# Shaping a minibinder against a Trm112p-like protein

The starting design is an 87-residue minibinder that lays its first helix and first strand against a Trm112p-like protein from Planctomycetota. Structures and binding effects here are all computational predictions, with no experimental measurements behind them.

Target sequence: MLDEKLLRLVQCPISGQTLQISPAALIVALNEKIAQGLVRDASDQLVESALDQGLTTADGARLYPVRGGIPTLIADAAIELERQEVG

Starting binder: SPYVNYEKVADQFKKNGAVPLQGESPEELDLIFSKKYSLKEIRRRARRIAKILNARIESVEELDEDYIRVRLRGKGGELSIREDLLQ

Here is the predicted structure of the unmutated complex.
């Protein structure tokens, strides 16, 4: 499980915003689209594996995938939620 | 695309307890480790990831009493996945 102290040490690599654990409903909706091959990251690569959790920017615009308790805090790996119509 | 698909290496970050964080440039990747690992073990784990990413360890910096940052730099000016090492 993600440590709250770690979350305060890191920020969105694109905007510098704080990151919050994504709502469970958002992860369920996103994983349904991932399973359909409908989700691409910011580098336009297909997201193929379901997420265990996500870290969402304060403004709700971007999500960073968390798999096995490890967030990928990399701009190219971000999922822009407006493009995915889940947020 | 020559960009690194971090989904392919997510298991390696989990196995080694490393949180990947965007570096200051495209050829850099930061790894955050908990200090529950000794510095010797952190360097060993970071070296495994660096090898997979065709990178070298550039620096090791204490973030606070609980976390260490290891900065990797891609050999040849960019990161790439040594897929033969992902077996």

The binder's first strand pairs with the backbone of target L73, and its helix reaches target E48, S49 and R67. Farther along, binder residues 64–67 meet target D3, K5, L6 and L9. Every replacement is made in the binder, and each mutant is built from and compared with the current lead, initially the starting design.

## The first helix and first strand

Binder F13 only grazes target I70. Does F13Q affect how the binder binds?

Result: It seems to, as predicted binding weakens. Glutamine makes no steady contact, and binder E7 loses packing against target E48 and R67. The phenylalanine may help position the helix.

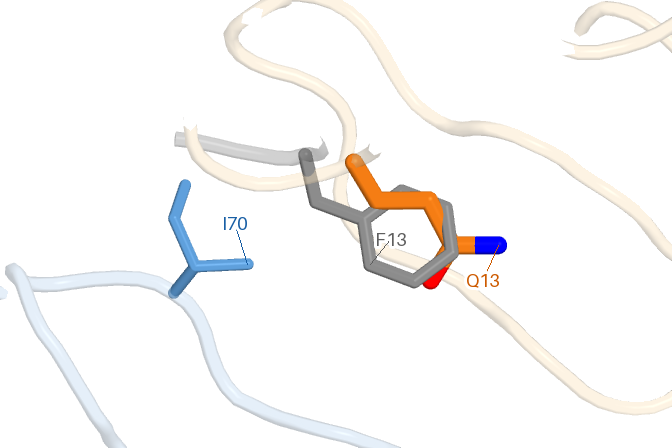
F13Q near target I70, with the old side chain gray, the new one orange and target residues blue. Here and below, any dashes link polar atoms that lie close in one sampled model; the text goes by what most predictions agree on, which may be fewer bonds.

Binder K14 rests against target G68. Is K14I good or bad for binding?

Result: Good, by a large predicted margin, and this mutant becomes the current lead. Isoleucine packs against target R67, G68 and I70. Removing a positive charge near R67 may matter more than adding bulk.

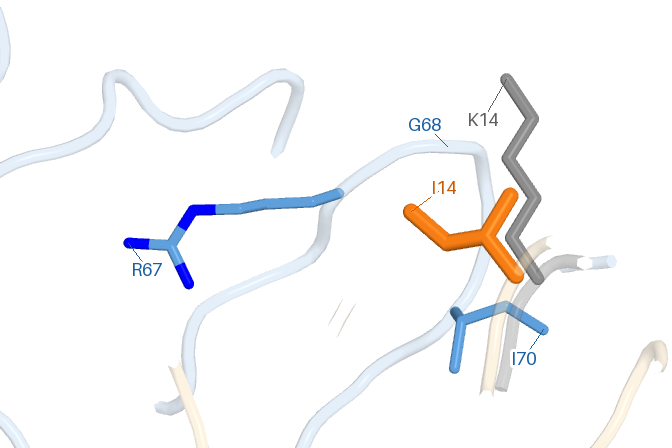
K14I with target R67, G68 and I70.

Binder Y3 touches target S43 and Q45, F13 and G17 skim I70, and Q22 packs against P13 and I74 while hydrogen-bonding to the L73 and A75 backbones. Does Y3L+F13L+G17D+Q22P make the binder stickier?

Result: No, it is predicted to be far less sticky. Binder L13 packs against target I70, but L3 loses its contacts, and both backbone bonds to target L73 disappear. Proline has no backbone NH to donate, so Q22P is a plausible culprit, though it is not tested alone.

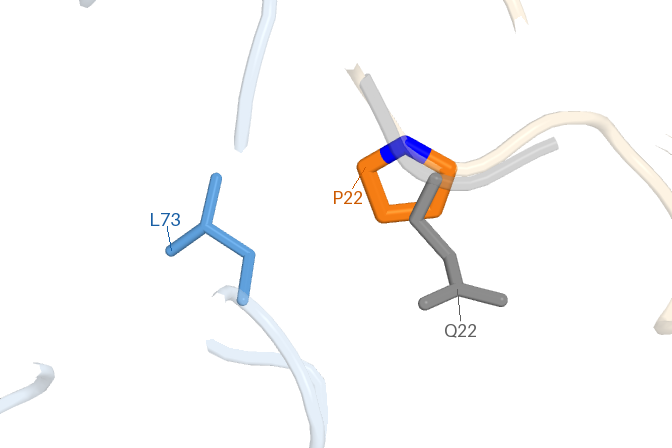
Q22P with target L73, the old binder laid onto the new pose.

Binder L21 lies against target L73, while V9, R69 and R82 have no steady target contacts. Does V9L+L21R+R69K+R82N affect binding?

Result: It seems to: predicted binding improves, and all four replacements enter the current lead. Binder R21 still packs against target L73, the other three stay out of contact, and binder I32 leaves target L6. These contacts do not explain the gain, and no single replacement can take credit.

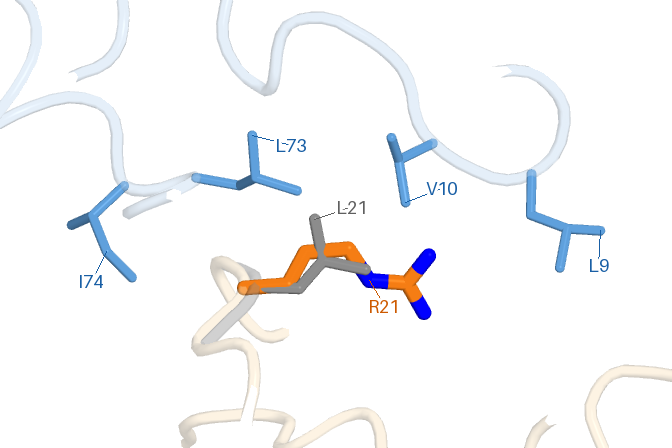
L21R with target L9, V10, L73 and I74.

## The loop facing target K5

Binder A10 and F13 brush target R67 and I70, E65 forms a salt bridge with K5, and Y67 hydrogen-bonds to D3 while packing against L6 and L9. Good or bad for binding: A10K+F13I+E65K+Y67H?

Result: Bad, with far weaker predicted binding and no reliable placement on the target. The new lysines could be repelled by target R67 and K5, and histidine offers less hydrophobic surface than tyrosine, but these effects cannot be separated.

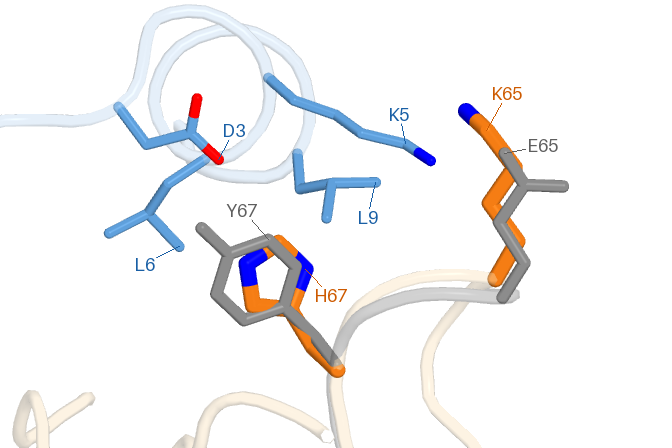
Y67H and E65K laid onto the lead's pose, with target D3, K5, L6 and L9.

Binder D66 packs against target K5 and forms a salt bridge with it. Does D66S make the binder stickier?

Result: No, it is predicted to be about equally sticky, so D66 stays. Serine keeps the packing and hydrogen-bonds to K5, which may be enough with other acidic residues nearby.

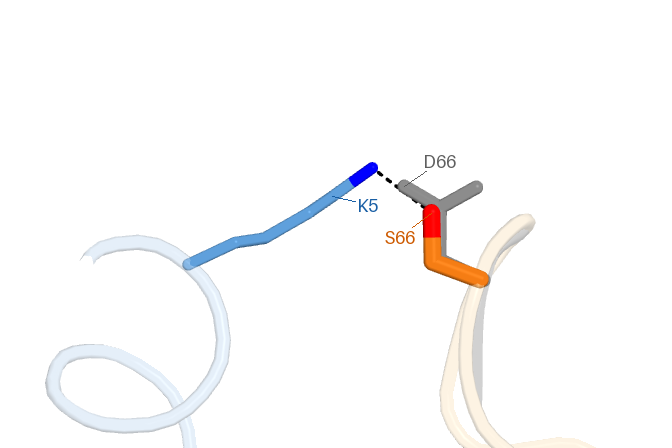
D66S beside target K5.

## Along the target's R67–I74 stretch

Binder Y6 leans on target I74. Does Y6F affect binding?

Result: It doesn't appear to in the prediction, and the lead keeps Y6. Phenylalanine packs against the same residue, suggesting that the hydroxyl contributes little.

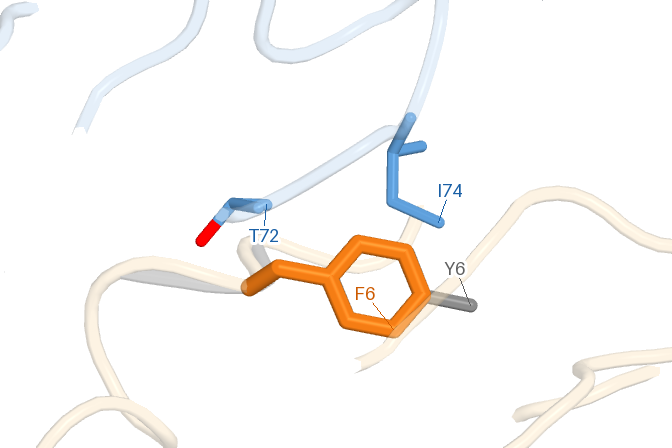
Y6F with target T72 and I74.

Binder P20 packs against target T72 and shares a backbone hydrogen bond with L73. Is P20V good or bad for binding?

Result: Bad, according to the prediction. Valine keeps that bond, adds another to target P71 and packs against I74 instead of T72. An extra bond need not mean a better interface, and proline's rigidity or fit against T72 may be worth more.

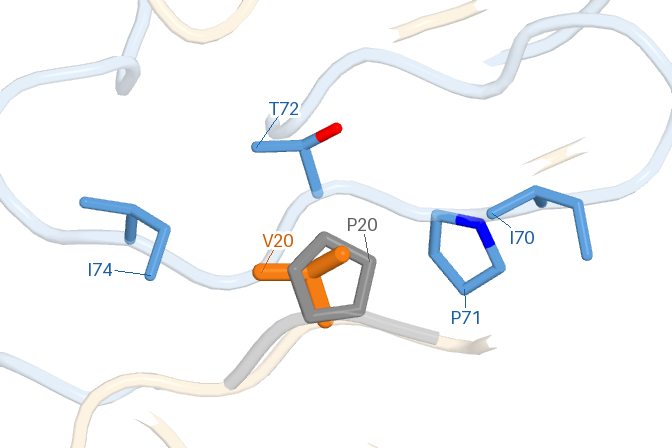
P20V with target I70, P71, T72 and I74.

Binder E7 packs against target V47, hydrogen-bonds to E48 and S49, and forms a salt bridge with R67. Binder A18 grazes target I70, V19 covers I70 and P71, and R21 meets L73. Does E7V+A18G+V19Q+R21Y make the binder stickier?

Result: No, it is predicted to be much less sticky, and its position on the target becomes uncertain. Valine cannot reproduce the glutamate's polar network, and glutamine may suit the I70–P71 surface poorly, though neither is isolated here.

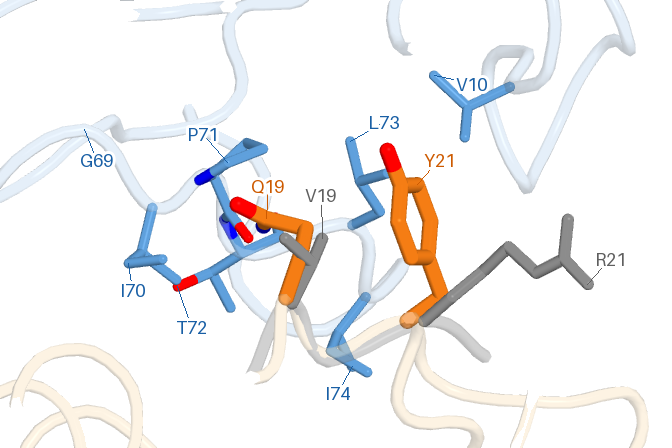
R21Y and V19Q laid onto the lead's pose, with target V10 and G69 through I74.

Binder P20 meets target T72 and L73, L29 brushes I74, and E65 and D66 both pair with K5. Does P20R+L29M+E65Q+D66Q affect binding?

Result: It seems to: predicted binding weakens sharply. The binder shifts, both salt bridges vanish, and binder E7 loses packing against target E48, S49 and R67. Binder Q66 still hydrogen-bonds to K5. Giving up the proline and two charges together may unsettle the arrangement.

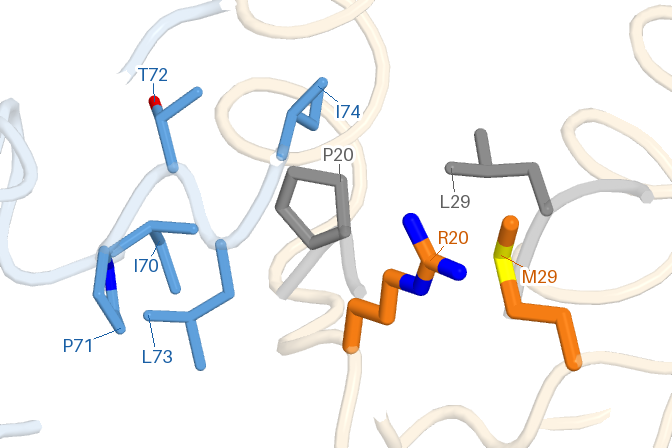
P20R and L29M with target I70 through I74.

Binder E7 engages target V47–S49 and R67, F13 and G17 lightly touch I70, and D66 pairs with K5. Good or bad for binding: E7Q+F13V+G17K+D66G?

Result: Bad, with a large predicted loss. The binder moves, and none of the new residues holds a steady contact. Losing E7's charge may contribute, but the other replacements cloud that reading.

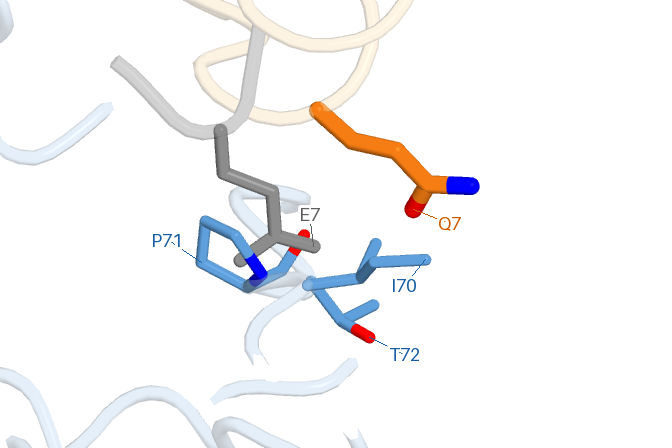
E7Q with target I70, P71 and T72, the old binder laid onto the new pose.

Binder I14 packs against target R67, G68 and I70. Does I14A make the binder stickier?

Result: No, predicted stickiness is about the same, and I14 stays. Alanine touches only G68, while binder A10 picks up packing against R67. This suggests that the earlier gain came largely from removing lysine.

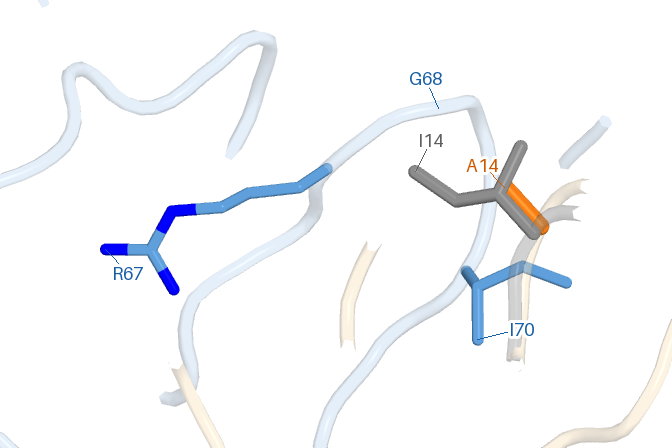
I14A with target R67, G68 and I70.

## The binder's N-terminal region and acidic loop

Binder E7 hydrogen-bonds to the backbone of target E48 and S49 and to the S49 side chain, and pairs with R67. Does E7Y affect binding?

Result: It seems to, as predicted binding weakens. Tyrosine packs against target D41, V47 and R67, but the hydrogen bonds and salt bridge are gone. Packing apparently cannot substitute for a carboxylate that meets both backbone donors and a positive charge.

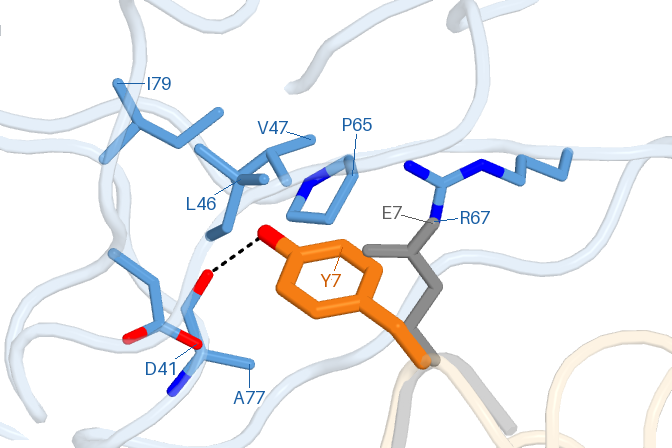
E7Y with target D41, V47, R67 and neighboring residues.

Binder Y3 rests on target S43 and Q45. Is Y3T good or bad for binding?

Result: Neither, by prediction, so Y3 remains. Threonine packs against target S43 and D76 and makes a backbone hydrogen bond to Q45, so this position seems not to need a ring.

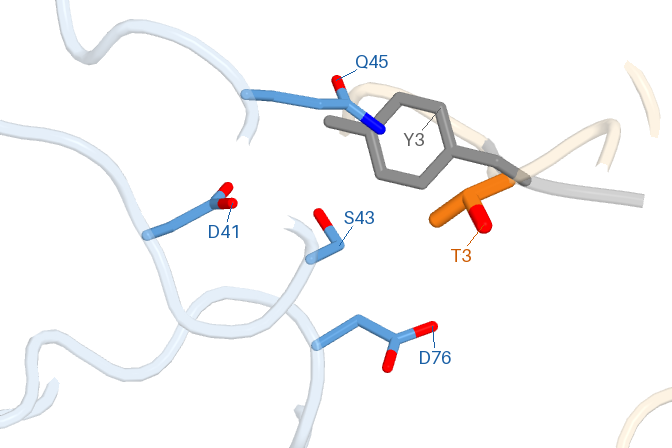
Y3T with target D41, S43, Q45 and D76.

Binder Y6 touches target I74, I14 covers R67, G68 and I70, Q22 meets P13, L73 and A75, and Y67 meets D3, L6 and L9. Does Y6D+I14M+Q22L+Y67H make the binder stickier?

Result: No, it is predicted to be far less sticky, and no dependable binding arrangement emerges. Aspartate beside hydrophobic target I74 is one possible cause. Y67H also appeared in an earlier mutant that could not be placed, which raises suspicion without proving blame.

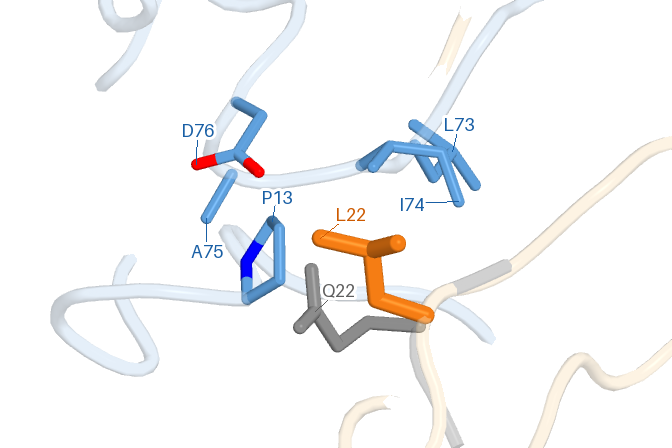
Q22L laid onto the lead's pose, with target P13 and L73 through D76.

Binder E65 forms a salt bridge with target K5. Does E65A affect binding?

Result: It doesn't appear to, as predicted binding holds level, and E65 stays. Alanine hardly reaches K5, but binder D64 and D66 probably supply enough negative charge.

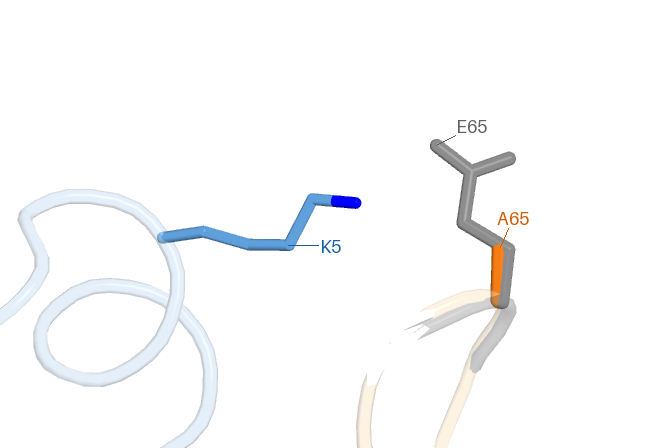
E65A beside target K5.

Binder Y3 touches target S43 and Q45, Y6 touches I74, E7 engages V47–S49 and R67, and Y67 meets D3, L6 and L9. Good or bad for binding: Y3L+Y6K+E7P+Y67L?

Result: Bad, with much weaker predicted binding. The binder repositions, its L3 and K6 find no steady partners, P7 just skims target E48 and S49, and L67 keeps only target L9. Binder D64 and E65 also lose their salt bridges. Several contact patches are disturbed together, and proline may distort the helix.

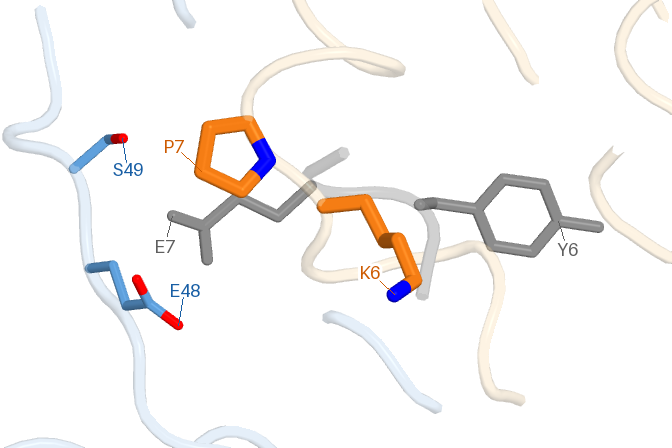
E7P and Y6K with target E48 and S49, the old binder laid onto the new pose.

Binder Y3 packs against target S43 and Q45. Does Y3F make the binder stickier?

Result: No, it is predicted to be about equally sticky, and Y3 is retained. Phenylalanine touches target S43 and D76, again suggesting a tolerant position.

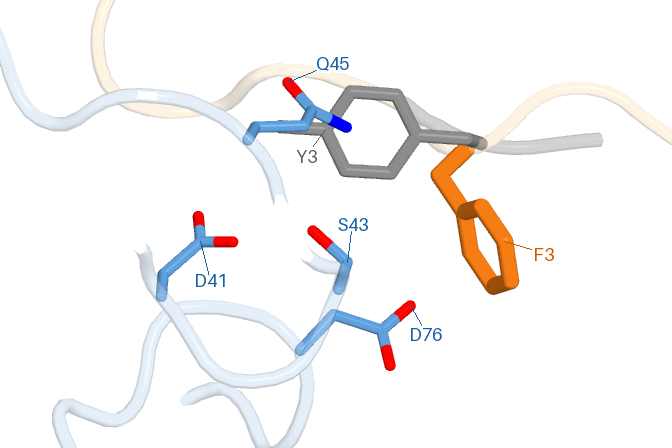
Y3F with target D41, S43, Q45 and D76.

## The whole interface

The best design carries K14I and V9L+L21R+R69K+R82N. It is predicted to bind far better than the starting design, with a confidently modelled interface.

Final binder: SPYVNYEKLADQFIKNGAVPRQGESPEELDLIFSKKYSLKEIRRRARRIAKILNARIESVEELDEDYIKVRLRGKGGELSINEDLLQ

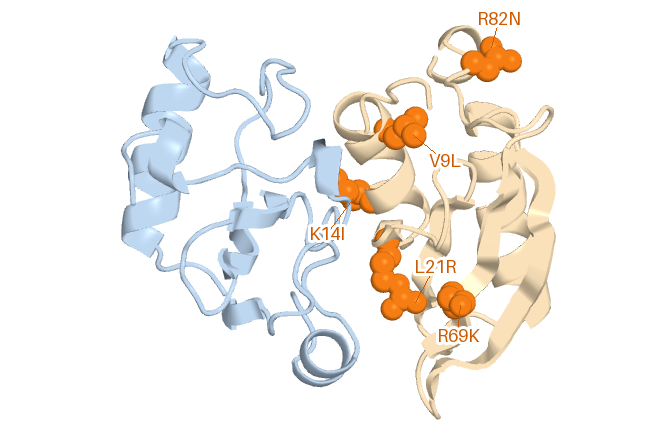
The final complex, with the target pale blue, the binder pale orange and side chains that differ from the start as orange spheres.

What does this target want? The predictions favor glutamate at binder position 7, facing target E48, S49 and R67, and a nonpolar residue at 14, where alanine does about as well as isoleucine. They favor keeping binder F13, P20 and the backbone pairing of positions 20 and 22 with target L73.

Either tyrosine or phenylalanine suits binder position 6 against target I74, while position 3 accepts tyrosine, phenylalanine or threonine. Binder V19 and Y67 cover hydrophobic patches and look worth keeping, though neither is tested alone. The acidic residues at binder positions 64–66 complement target K5, and either E65 or D66 can give up its charge singly.

The predictions argue against lysine at binder position 14 and against trading E7's polar network for packing. Less certainly, because the evidence comes from combined replacements, they discourage proline at 22, a charge at 6, and stripping several negative charges from the loop facing target K5.